The starting design was an 83-residue minibinder that lay against its target, a DUF1499 domain-containing protein from Limimaricola, mainly through its second helix, with the first and third helices adding contacts.

Target sequence: MVAALAATAAPLVWVRVAPADVTAWHVDPMHVPRPPRPPREGGWLVRTGEANAAPPVFETDPATLMTAFGEIMRAEPRTRMIYESPAEGRATWVTRTPLIGFPDYTSVKAVPEAGGAALMIWARNRFGVSDMGVNRKRVERWIAELERRLPRR

Starting design: PREIPEAFRRALQAALERIIPEIEMNDELLHDIHMFLYFSYEALLRELGEPVDEERVYEQSLAWAREIYREFGEEVARYRAAQ

Backbone model:
């Protein structure tokens, strides 16, 4: 019993310090092969096509949409931006869980649409099997906050 | 085991006590507890030379996580009532 807890100590340190390689974690949501299948698969995929949900469209340009989303993410607890590709309208943040500090990543892409811009979102846990809907709840809350700030189509 | 191993319980309780003043009880915390117990139970089974059955590990660690989460929520409520 004590040995099993000791054997988890190094992996739990790794969870907190593991580097976030850009090719693995700064992802275009449109390139995710398929959406996760809750409840046993963690993550929440918002995009056109095969996804967990259709993307919200706002009556604004992509840069304004990304700036507003960035303001929401700056206010999110234990969250910081780790990558951005402004020319492609993409950015990625990490959010850490409150007790252990497990990293969850949110990659977004703001794309032009007729009459505005759509926000594509890929939120997922790095470690573990499922997420108890944590990524879905975060994404839905962030979209609701965007709706309070921007005119939605 | 059907009951949470005492060593797992003690380790979680020690960590949880440190965050009582500031923690928000929500599914993010429950998930955090569940993943700790999942990895700990997986490590225990490997140490004992028992099969690591994903469904068994997932469901048992989740049952333990819900128990700890409920107990901790009662502790947080008592702390706030005393403020």
């Amino acid at each position: 019993m004590v040995a099993a807890l000791a054997a988890t100590a190094a992996p739990l340190v790794w969870v907190r310090v593991a580097p976030a390689d850009v090719t693995a974690w700064h992802v275009d949501p449109m390139h995710v092969p398929r959406p996760p299948r809750p409840p046993r698969e963690g993550g929440w995929l918002v995009r056109t096509g095969e996804a967990n949900a259709a993307p919200p469209v706002f009556e604004t340009d992509p840069a304004t949409l990304m700036t507003a989303f960035g303001e929401i993410m700056r206010a999110e607890p234990r969250t910081r931006m780790i990558y951005e590709s402004p020319a492609e309208g993409r950015a990625t943040w990490v959010t850490r869980t409150p007790l252990i500090g497990f990293p969850d990543y949110t990659s977004v892409k703001a794309v032009p649409e007729a009459g505005g811009a759509a926000l594509m979102i890929w939120a997922r846990n790095r470690f573990g099997v499922s997420d108890m809907g944590v990524n879905r709840k975060r994404v839905e809350r962030w979209i609701a906050e965007l709706e309070r700030r921007l005119p939605r189509r | 085991p059907r009951e949470i191993p005492e060593a797992f319980r003690r380790a979680l309780q020690a960590a949880l006590e440190r965050i009582i003043p500031e923690i928000e009880m929500n599914d993010e915390l429950l998930h955090d507890i569940h993943m700790f117990l999942y990895f700990s139970y997986e490590a225990l089974l490997r140490e004992l030379g028992e099969p690591v059955d994903e469904e068994r590990v997932y469901e048992q660690s989740l049952a333990w996580a819900r128990e700890i989460y409920r107990e901790f929520g009662e502790e947080v409520a008592r702390y706030r009532a005393a403020q």

Every structure and binding change described here was computed, and none was measured.

## Step 1: Position 32

The first swap changed aspartate 32 to asparagine. In the binder's second helix, Asp32 had hydrogen-bonded to target Thr97 and to the backbone of Leu99 and Ile100. Predicted binding was far weaker, and no reliable pose emerged. Asparagine has a similar shape but no charge, so this target loop probably needs a carboxylate to accept its hydrogen bonds. The starting design remained the parent sequence.

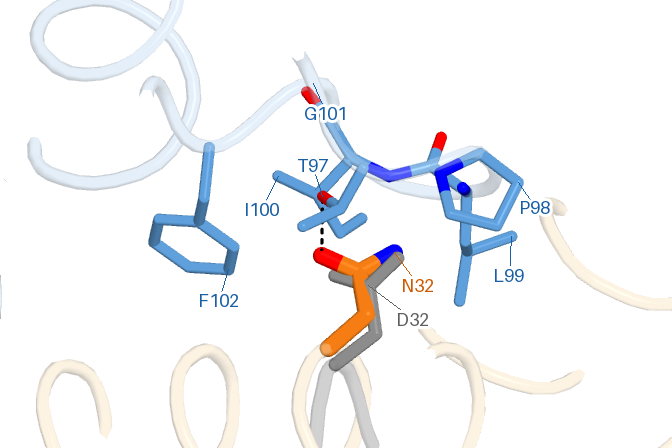
Aspartate 32 (gray) to asparagine (orange), with target residues Thr97 to Phe102 in blue. Here and below, any dashes link polar atoms that lie close in one sampled model; the text goes by what most predictions agree on, which may be fewer bonds.

## Step 2: Position 5

Changing proline 5 to asparagine altered a loop residue resting on target Met1. The modelled interaction got much weaker. Asn5 made no lasting contact, and binder Glu47 lost its hydrogen bond to the target's Ala4 backbone. Proline's rigidity may have helped position this end of the binder.

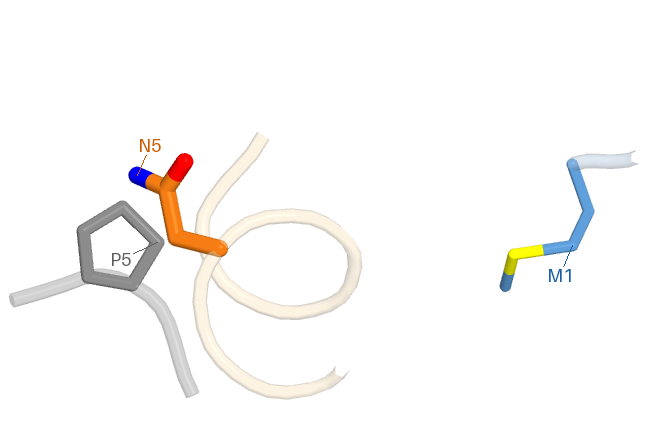
Proline 5 to asparagine, near target Met1.

## Step 3: Position 30

Next came leucine 30 to arginine, where the second helix touched target Met132. This was predicted to diminish binding. Arginine still reached Met132, but a charged side chain probably suited that nonpolar neighbor less well.

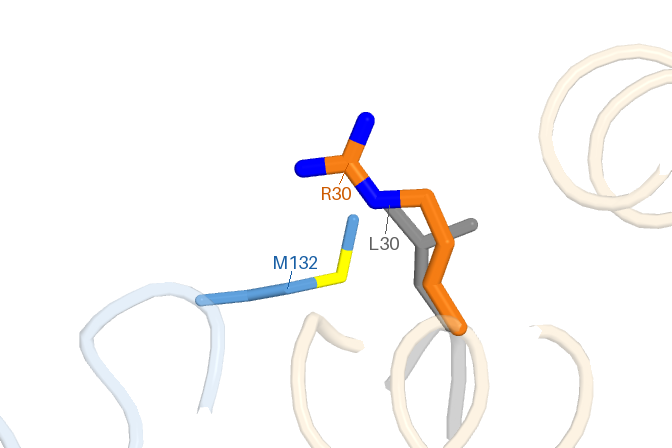
Leucine 30 to arginine, beside target Met132.

## Step 4: Position 29

Swapping leucine 29 to lysine replaced a second-helix residue that only grazed target Pro98 and Leu99. The variant was predicted to bind far more weakly and could not be placed reliably. Leucine may have supported the binder's own fold, or a charge may have been costly beside this hydrophobic loop.

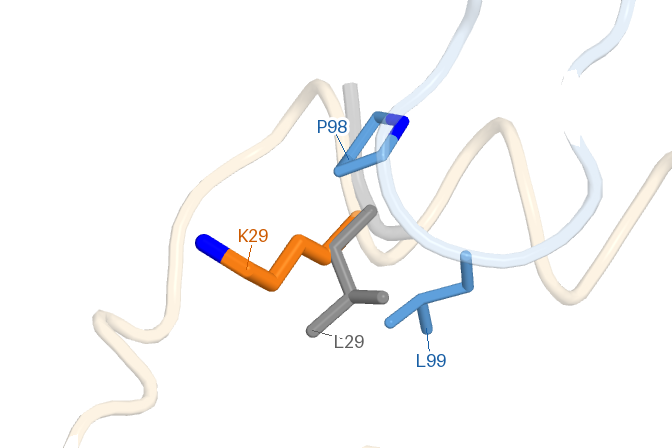
Leucine 29 to lysine, with target Pro98 and Leu99.

## Step 5: Position 55

In the third helix, glutamate 55 to aspartate shortened a side chain that scarcely reached target Arg40. Predicted binding was essentially unchanged, and the swap was not kept. Asp55 formed a salt bridge with that arginine, but such pairs often add little when water competes for them.

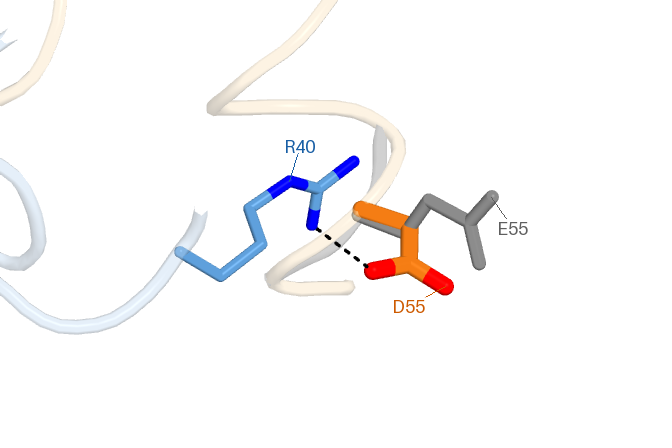
Glutamate 55 to aspartate, near target Arg40.

## Step 6: Position 44

This step changed leucine 44 to proline, late in the second helix, where leucine had leaned on target Met1 and Ala4. The swap was predicted to destabilize the complex. Pro44 held neither contact, and binder Pro5 and Ala7 also left target Met1. Proline, lacking a backbone NH, likely disturbed the helix.

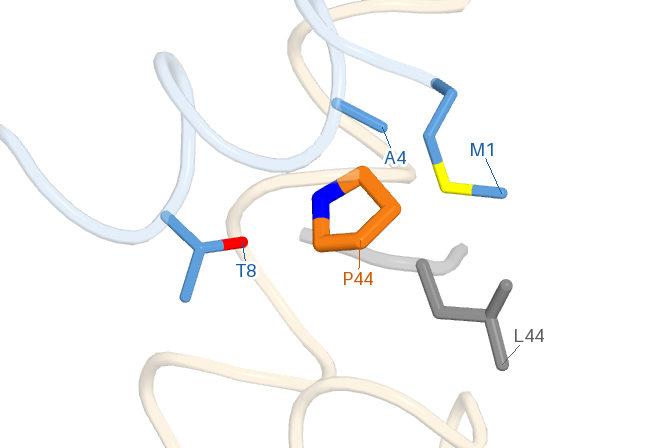
Leucine 44 to proline, with target Met1, Ala4 and Thr8.

## Step 7: Position 35

Midway along the second helix, methionine 35 to glutamine altered a residue lying against target Phe102. The modelled interaction stayed about the same, and the parent sequence kept methionine. Glutamine preserved the contact, suggesting that this position tolerated some polarity.

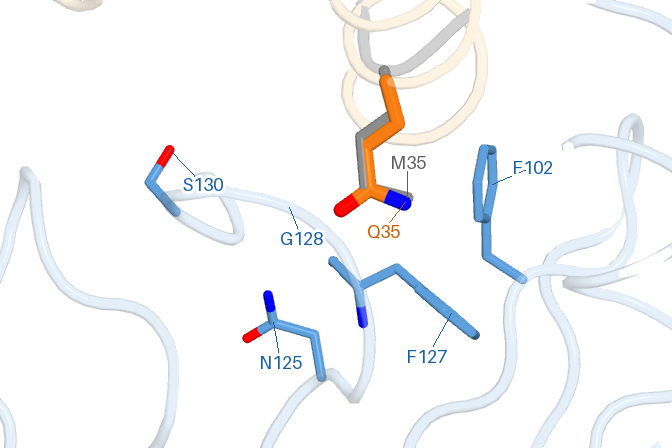
Methionine 35 to glutamine, near target Phe102 and Phe127.

## Step 8: Position 31

Histidine 31 to asparagine replaced a second-helix ring that touched target Asp131 and Met132. The swap was predicted to boost binding and entered the parent sequence. Asn31 kept both partners. Elsewhere, binder Phe8, Leu29 and Ala43 gained contacts with target Thr8, Leu99 and Ala7, respectively, while some contacts at the target's N-terminus disappeared. The smaller residue may have let the binder settle differently.

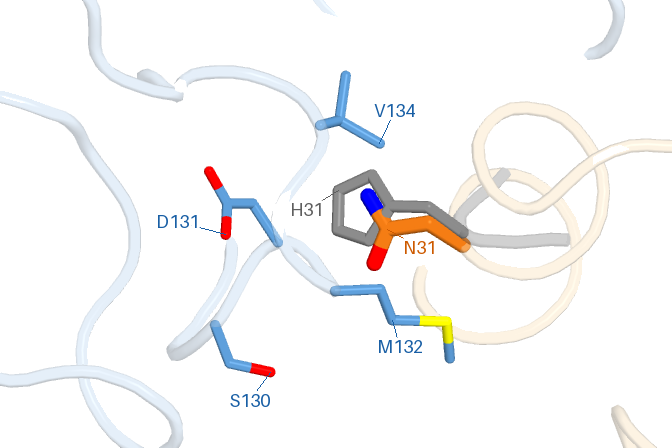
Histidine 31 to asparagine, beside target Asp131 and Met132.

## Step 9: Positions 31 and 32

Asparagine 31 to tyrosine was paired with aspartate 32 to proline. Asn31 had touched target Asp131 and Met132, and Asp32 had bonded to the target's Thr97–Ile100 stretch. Together they were predicted to diminish binding sharply. Tyr31 gained a hydrogen bond to target Asp104, but Pro32 made none of aspartate's bonds. That loss, perhaps with helix strain, was a plausible cause, though neither swap was tested alone.

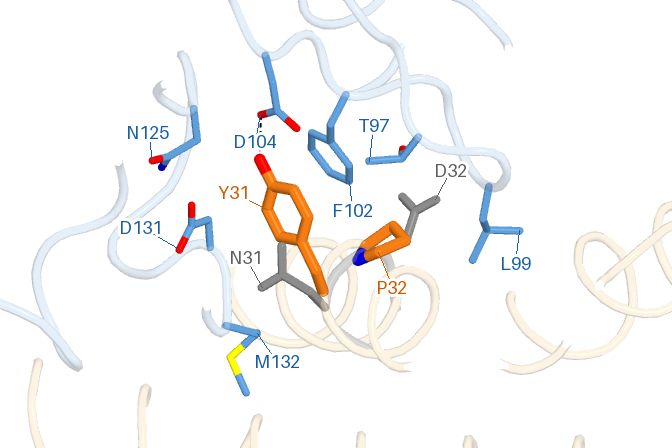
Asparagine 31 to tyrosine and aspartate 32 to proline, with target Thr97, Leu99 and Asp104.

## Step 10: Positions 35 and 39

Methionine 35 to threonine came with phenylalanine 39 to leucine, one helical turn away. Both old residues had touched target Phe102 and Gly128, and Phe39 also met target Phe127. The variant was predicted to bind more tightly and became the parent sequence. Both new residues contacted the two target phenylalanines, and Leu39 reached target Pro11. Smaller side chains may have fitted these rings better, but neither swap can be credited separately.

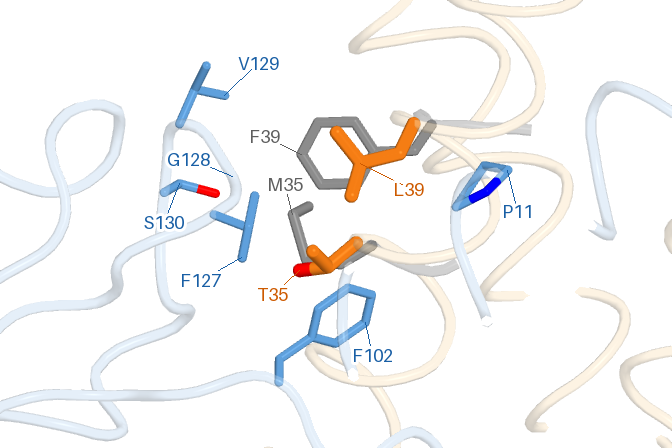
Methionine 35 to threonine and phenylalanine 39 to leucine, with target Pro11, Phe102 and Phe127.

## Step 11: Positions 32 and 36

Here aspartate 32 to valine accompanied phenylalanine 36 to isoleucine. Asp32 had held the target's Thr97–Ile100 stretch, while Phe36 sat among target Thr8, Leu12, Ile100 and Phe102. Predicted binding was much weaker, with no dependable pose. Valine's side chain cannot hydrogen-bond, and isoleucine fills less space than phenylalanine, so either could have contributed.

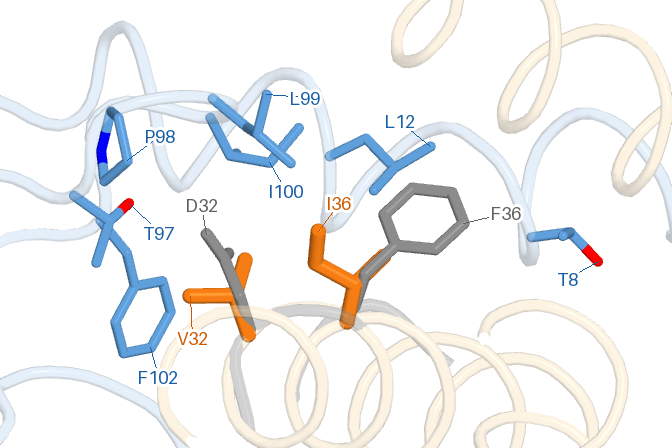
Aspartate 32 to valine and phenylalanine 36 to isoleucine, near target Leu12, Thr97 and Ile100.

## Step 12: Positions 36 and 39

The swaps were phenylalanine 36 to aspartate and leucine 39 to lysine. Between them, the old residues had covered target Thr8, Pro11, Leu12, Ile100, Phe102 and Phe127. The pair was predicted to destabilize the complex greatly, and the binder's placement became uncertain. Burying charges against this largely hydrophobic surface was probably too costly.

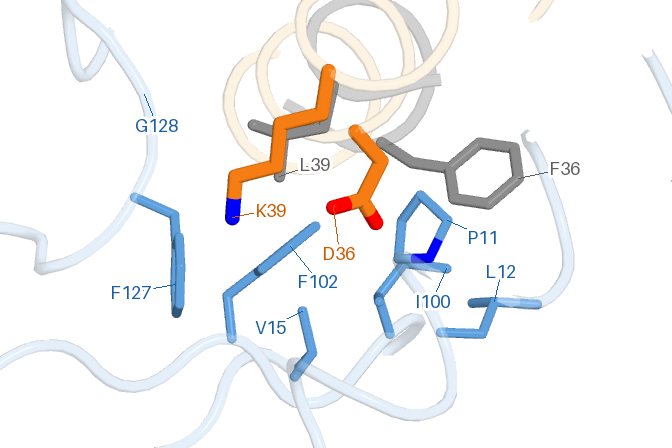
Phenylalanine 36 to aspartate and leucine 39 to lysine, overlaid on the parent's pose near target Leu12, Phe102 and Phe127.

## Step 13: Positions 27 and 40

Aspartate 27 to glutamate and serine 40 to aspartate both fell in the second helix. Asp27 had formed a salt bridge with target Lys137, and Ser40 had brushed target Ala7, Thr8 and Pro11. The modelled interaction got weaker. Glu27 kept the bridge, while Asp40 met target Thr8 and binder Phe36 lost touch with it. The new charge may have intruded on nonpolar packing, although the swaps were not separated.

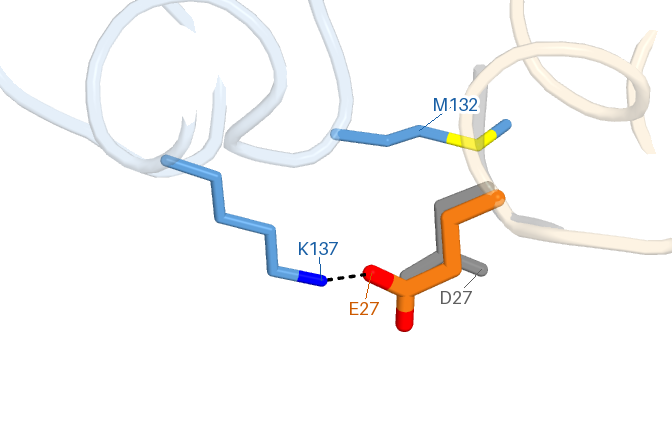
Aspartate 27 to glutamate, with target Met132 and Lys137.

## Step 14: Position 16

In the first helix, leucine 16 to phenylalanine enlarged a residue resting on target Leu99. Predicted binding was stronger, and the swap joined the parent sequence. Phe16 only skimmed Leu99, so its target contacts did not explain the gain.

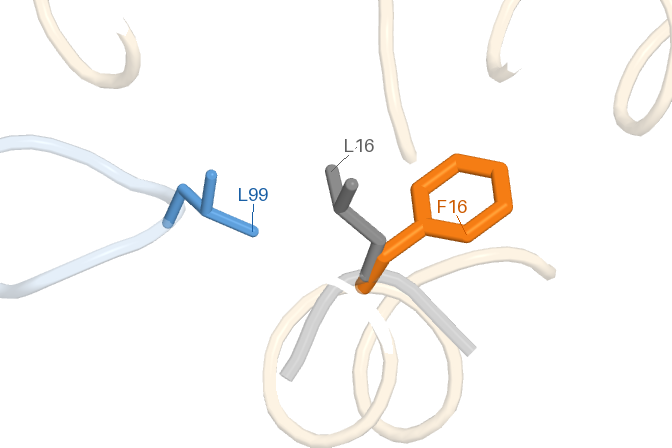
Leucine 16 to phenylalanine, near target Leu99.

## Step 15: Position 32

Aspartate 32 to methionine replaced the hydrogen-bond partner of target Thr97, Leu99 and Ile100. This variant was predicted to bind far more weakly and had no trustworthy pose. A hydrophobic side chain apparently could not substitute for those bonds, even among nonpolar neighbors.

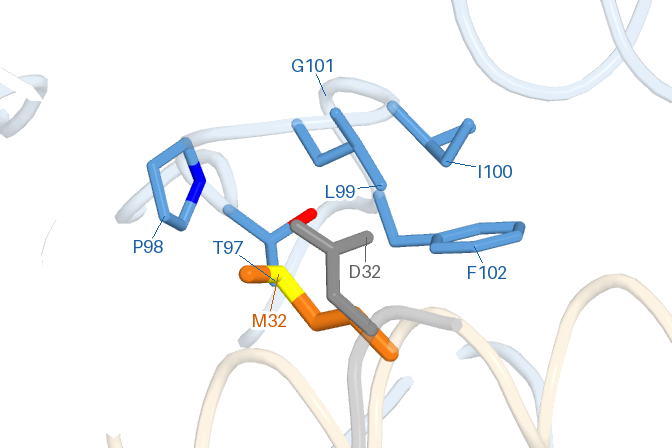
Aspartate 32 to methionine, overlaid on the parent's pose beside target Thr97 to Phe102.

## Step 16: Positions 40 and 43

Serine 40 to arginine was combined with alanine 43 to leucine in the second helix. Ser40 had grazed target Ala7 and Thr8, and Ala43 had rested on that same alanine. Predicted binding hardly moved, so the parent sequence stood. The new arginine touched target Thr8 and the leucine target Pro11, but binder Ala7 and Phe8 lost contacts, possibly offsetting any gain.

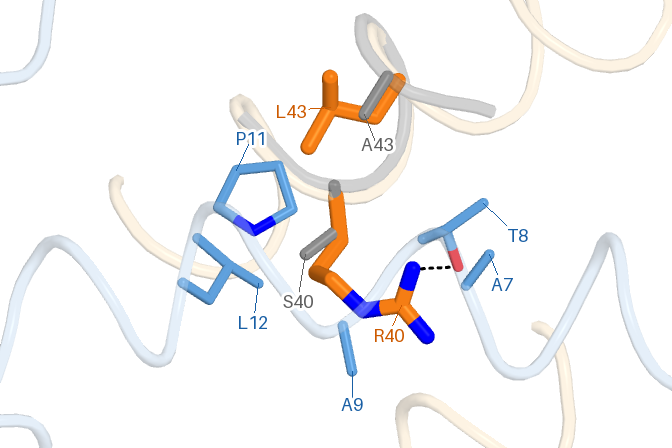
Serine 40 to arginine and alanine 43 to leucine, with target Ala7, Thr8 and Pro11.

## Step 17: Positions 32 and 39

This step changed aspartate 32 to tyrosine and leucine 39 to tyrosine. Asp32 had bonded to the target's Thr97–Ile100 stretch, and Leu39 had lain against target Phe102 and Phe127. The modelled interaction got far weaker, and no clear pose remained. Losing Asp32 was probably enough, given the single swaps there, leaving Tyr39's effect unknown.

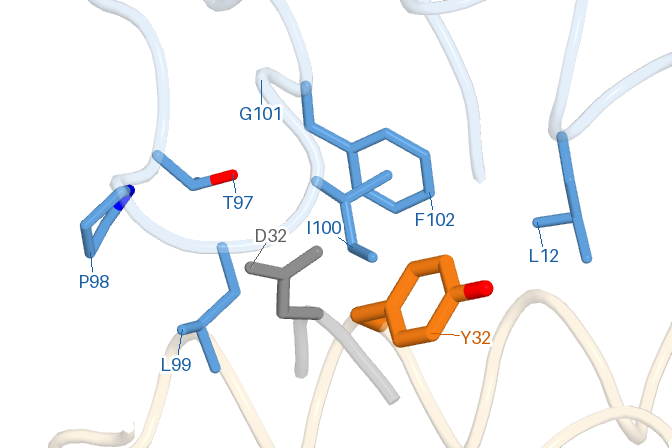
Aspartate 32 to tyrosine, with target Leu12 and Thr97 to Phe102.

## Step 18: Positions 35 and 58

Threonine 35 to phenylalanine came with tyrosine 58 to serine. Thr35 had touched target Phe102 and Phe127, while Tyr58, in the third helix, lay against target Arg40 and Val129 and hydrogen-bonded to Ser130. The swaps were predicted to diminish binding greatly. Phe35 kept both partners and added target Gly128, but Ser58 made no persistent contact, and binder Tyr38 and Leu39 lost target Val129 and Phe127, respectively. The missing tyrosine, crowding at position 35, or both may have been responsible.

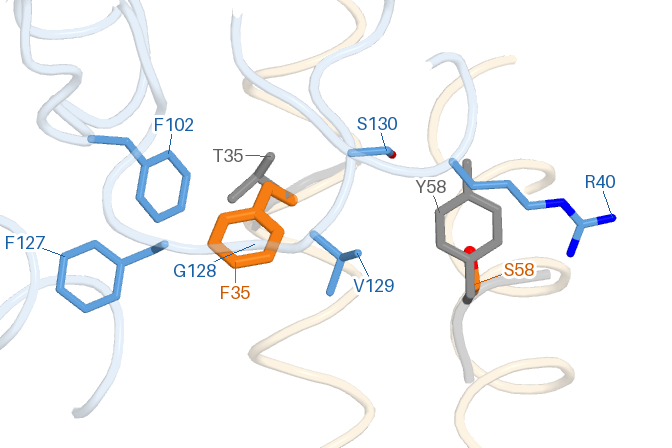
Threonine 35 to phenylalanine and tyrosine 58 to serine, near target Arg40, Phe127 and Ser130.

## What the predictions favored

The best design, from step 14, was predicted to bind far more tightly than the start. It carried leucine 16 to phenylalanine, histidine 31 to asparagine, methionine 35 to threonine and phenylalanine 39 to leucine.

Final design: PREIPEAFRRALQAAFERIIPEIEMNDELLNDIHTFLYLSYEALLRELGEPVDEERVYEQSLAWAREIYREFGEEVARYRAAQ

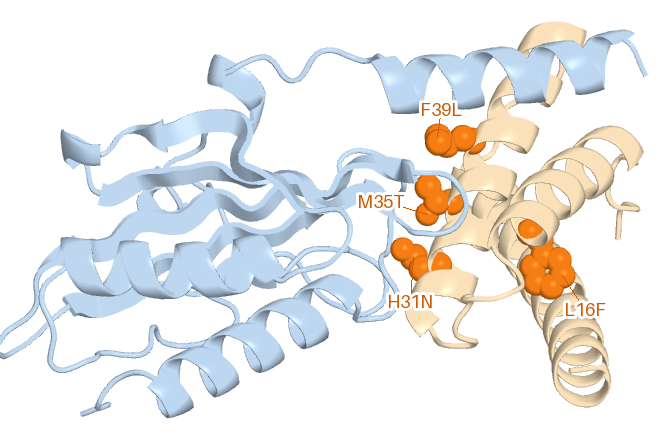
The final complex, with the target pale blue, the binder pale orange and the changed side chains as orange spheres.

Above all, the predictions favored aspartate at binder position 32, hydrogen-bonded to target Thr97 and the neighboring loop backbone. Every variant without it had far weaker predicted binding. Around it they favored hydrophobic binder residues: Phe16 and Leu29 near target Leu99, Leu30 on target Met132, and Phe36 among target Leu12, Ile100 and Phe102. Modest size suited position 31 and, as a pair, positions 35 and 39.

Toward the edges, the favored binder retained Pro5, Leu44 and aromatic Tyr58, along with acidic residues at 27, 28, 55 and 59 facing the target's lysine and arginines. The predictions argued against positive charge at 29 or 30, charges at 36 and 39 together, and proline within the second helix.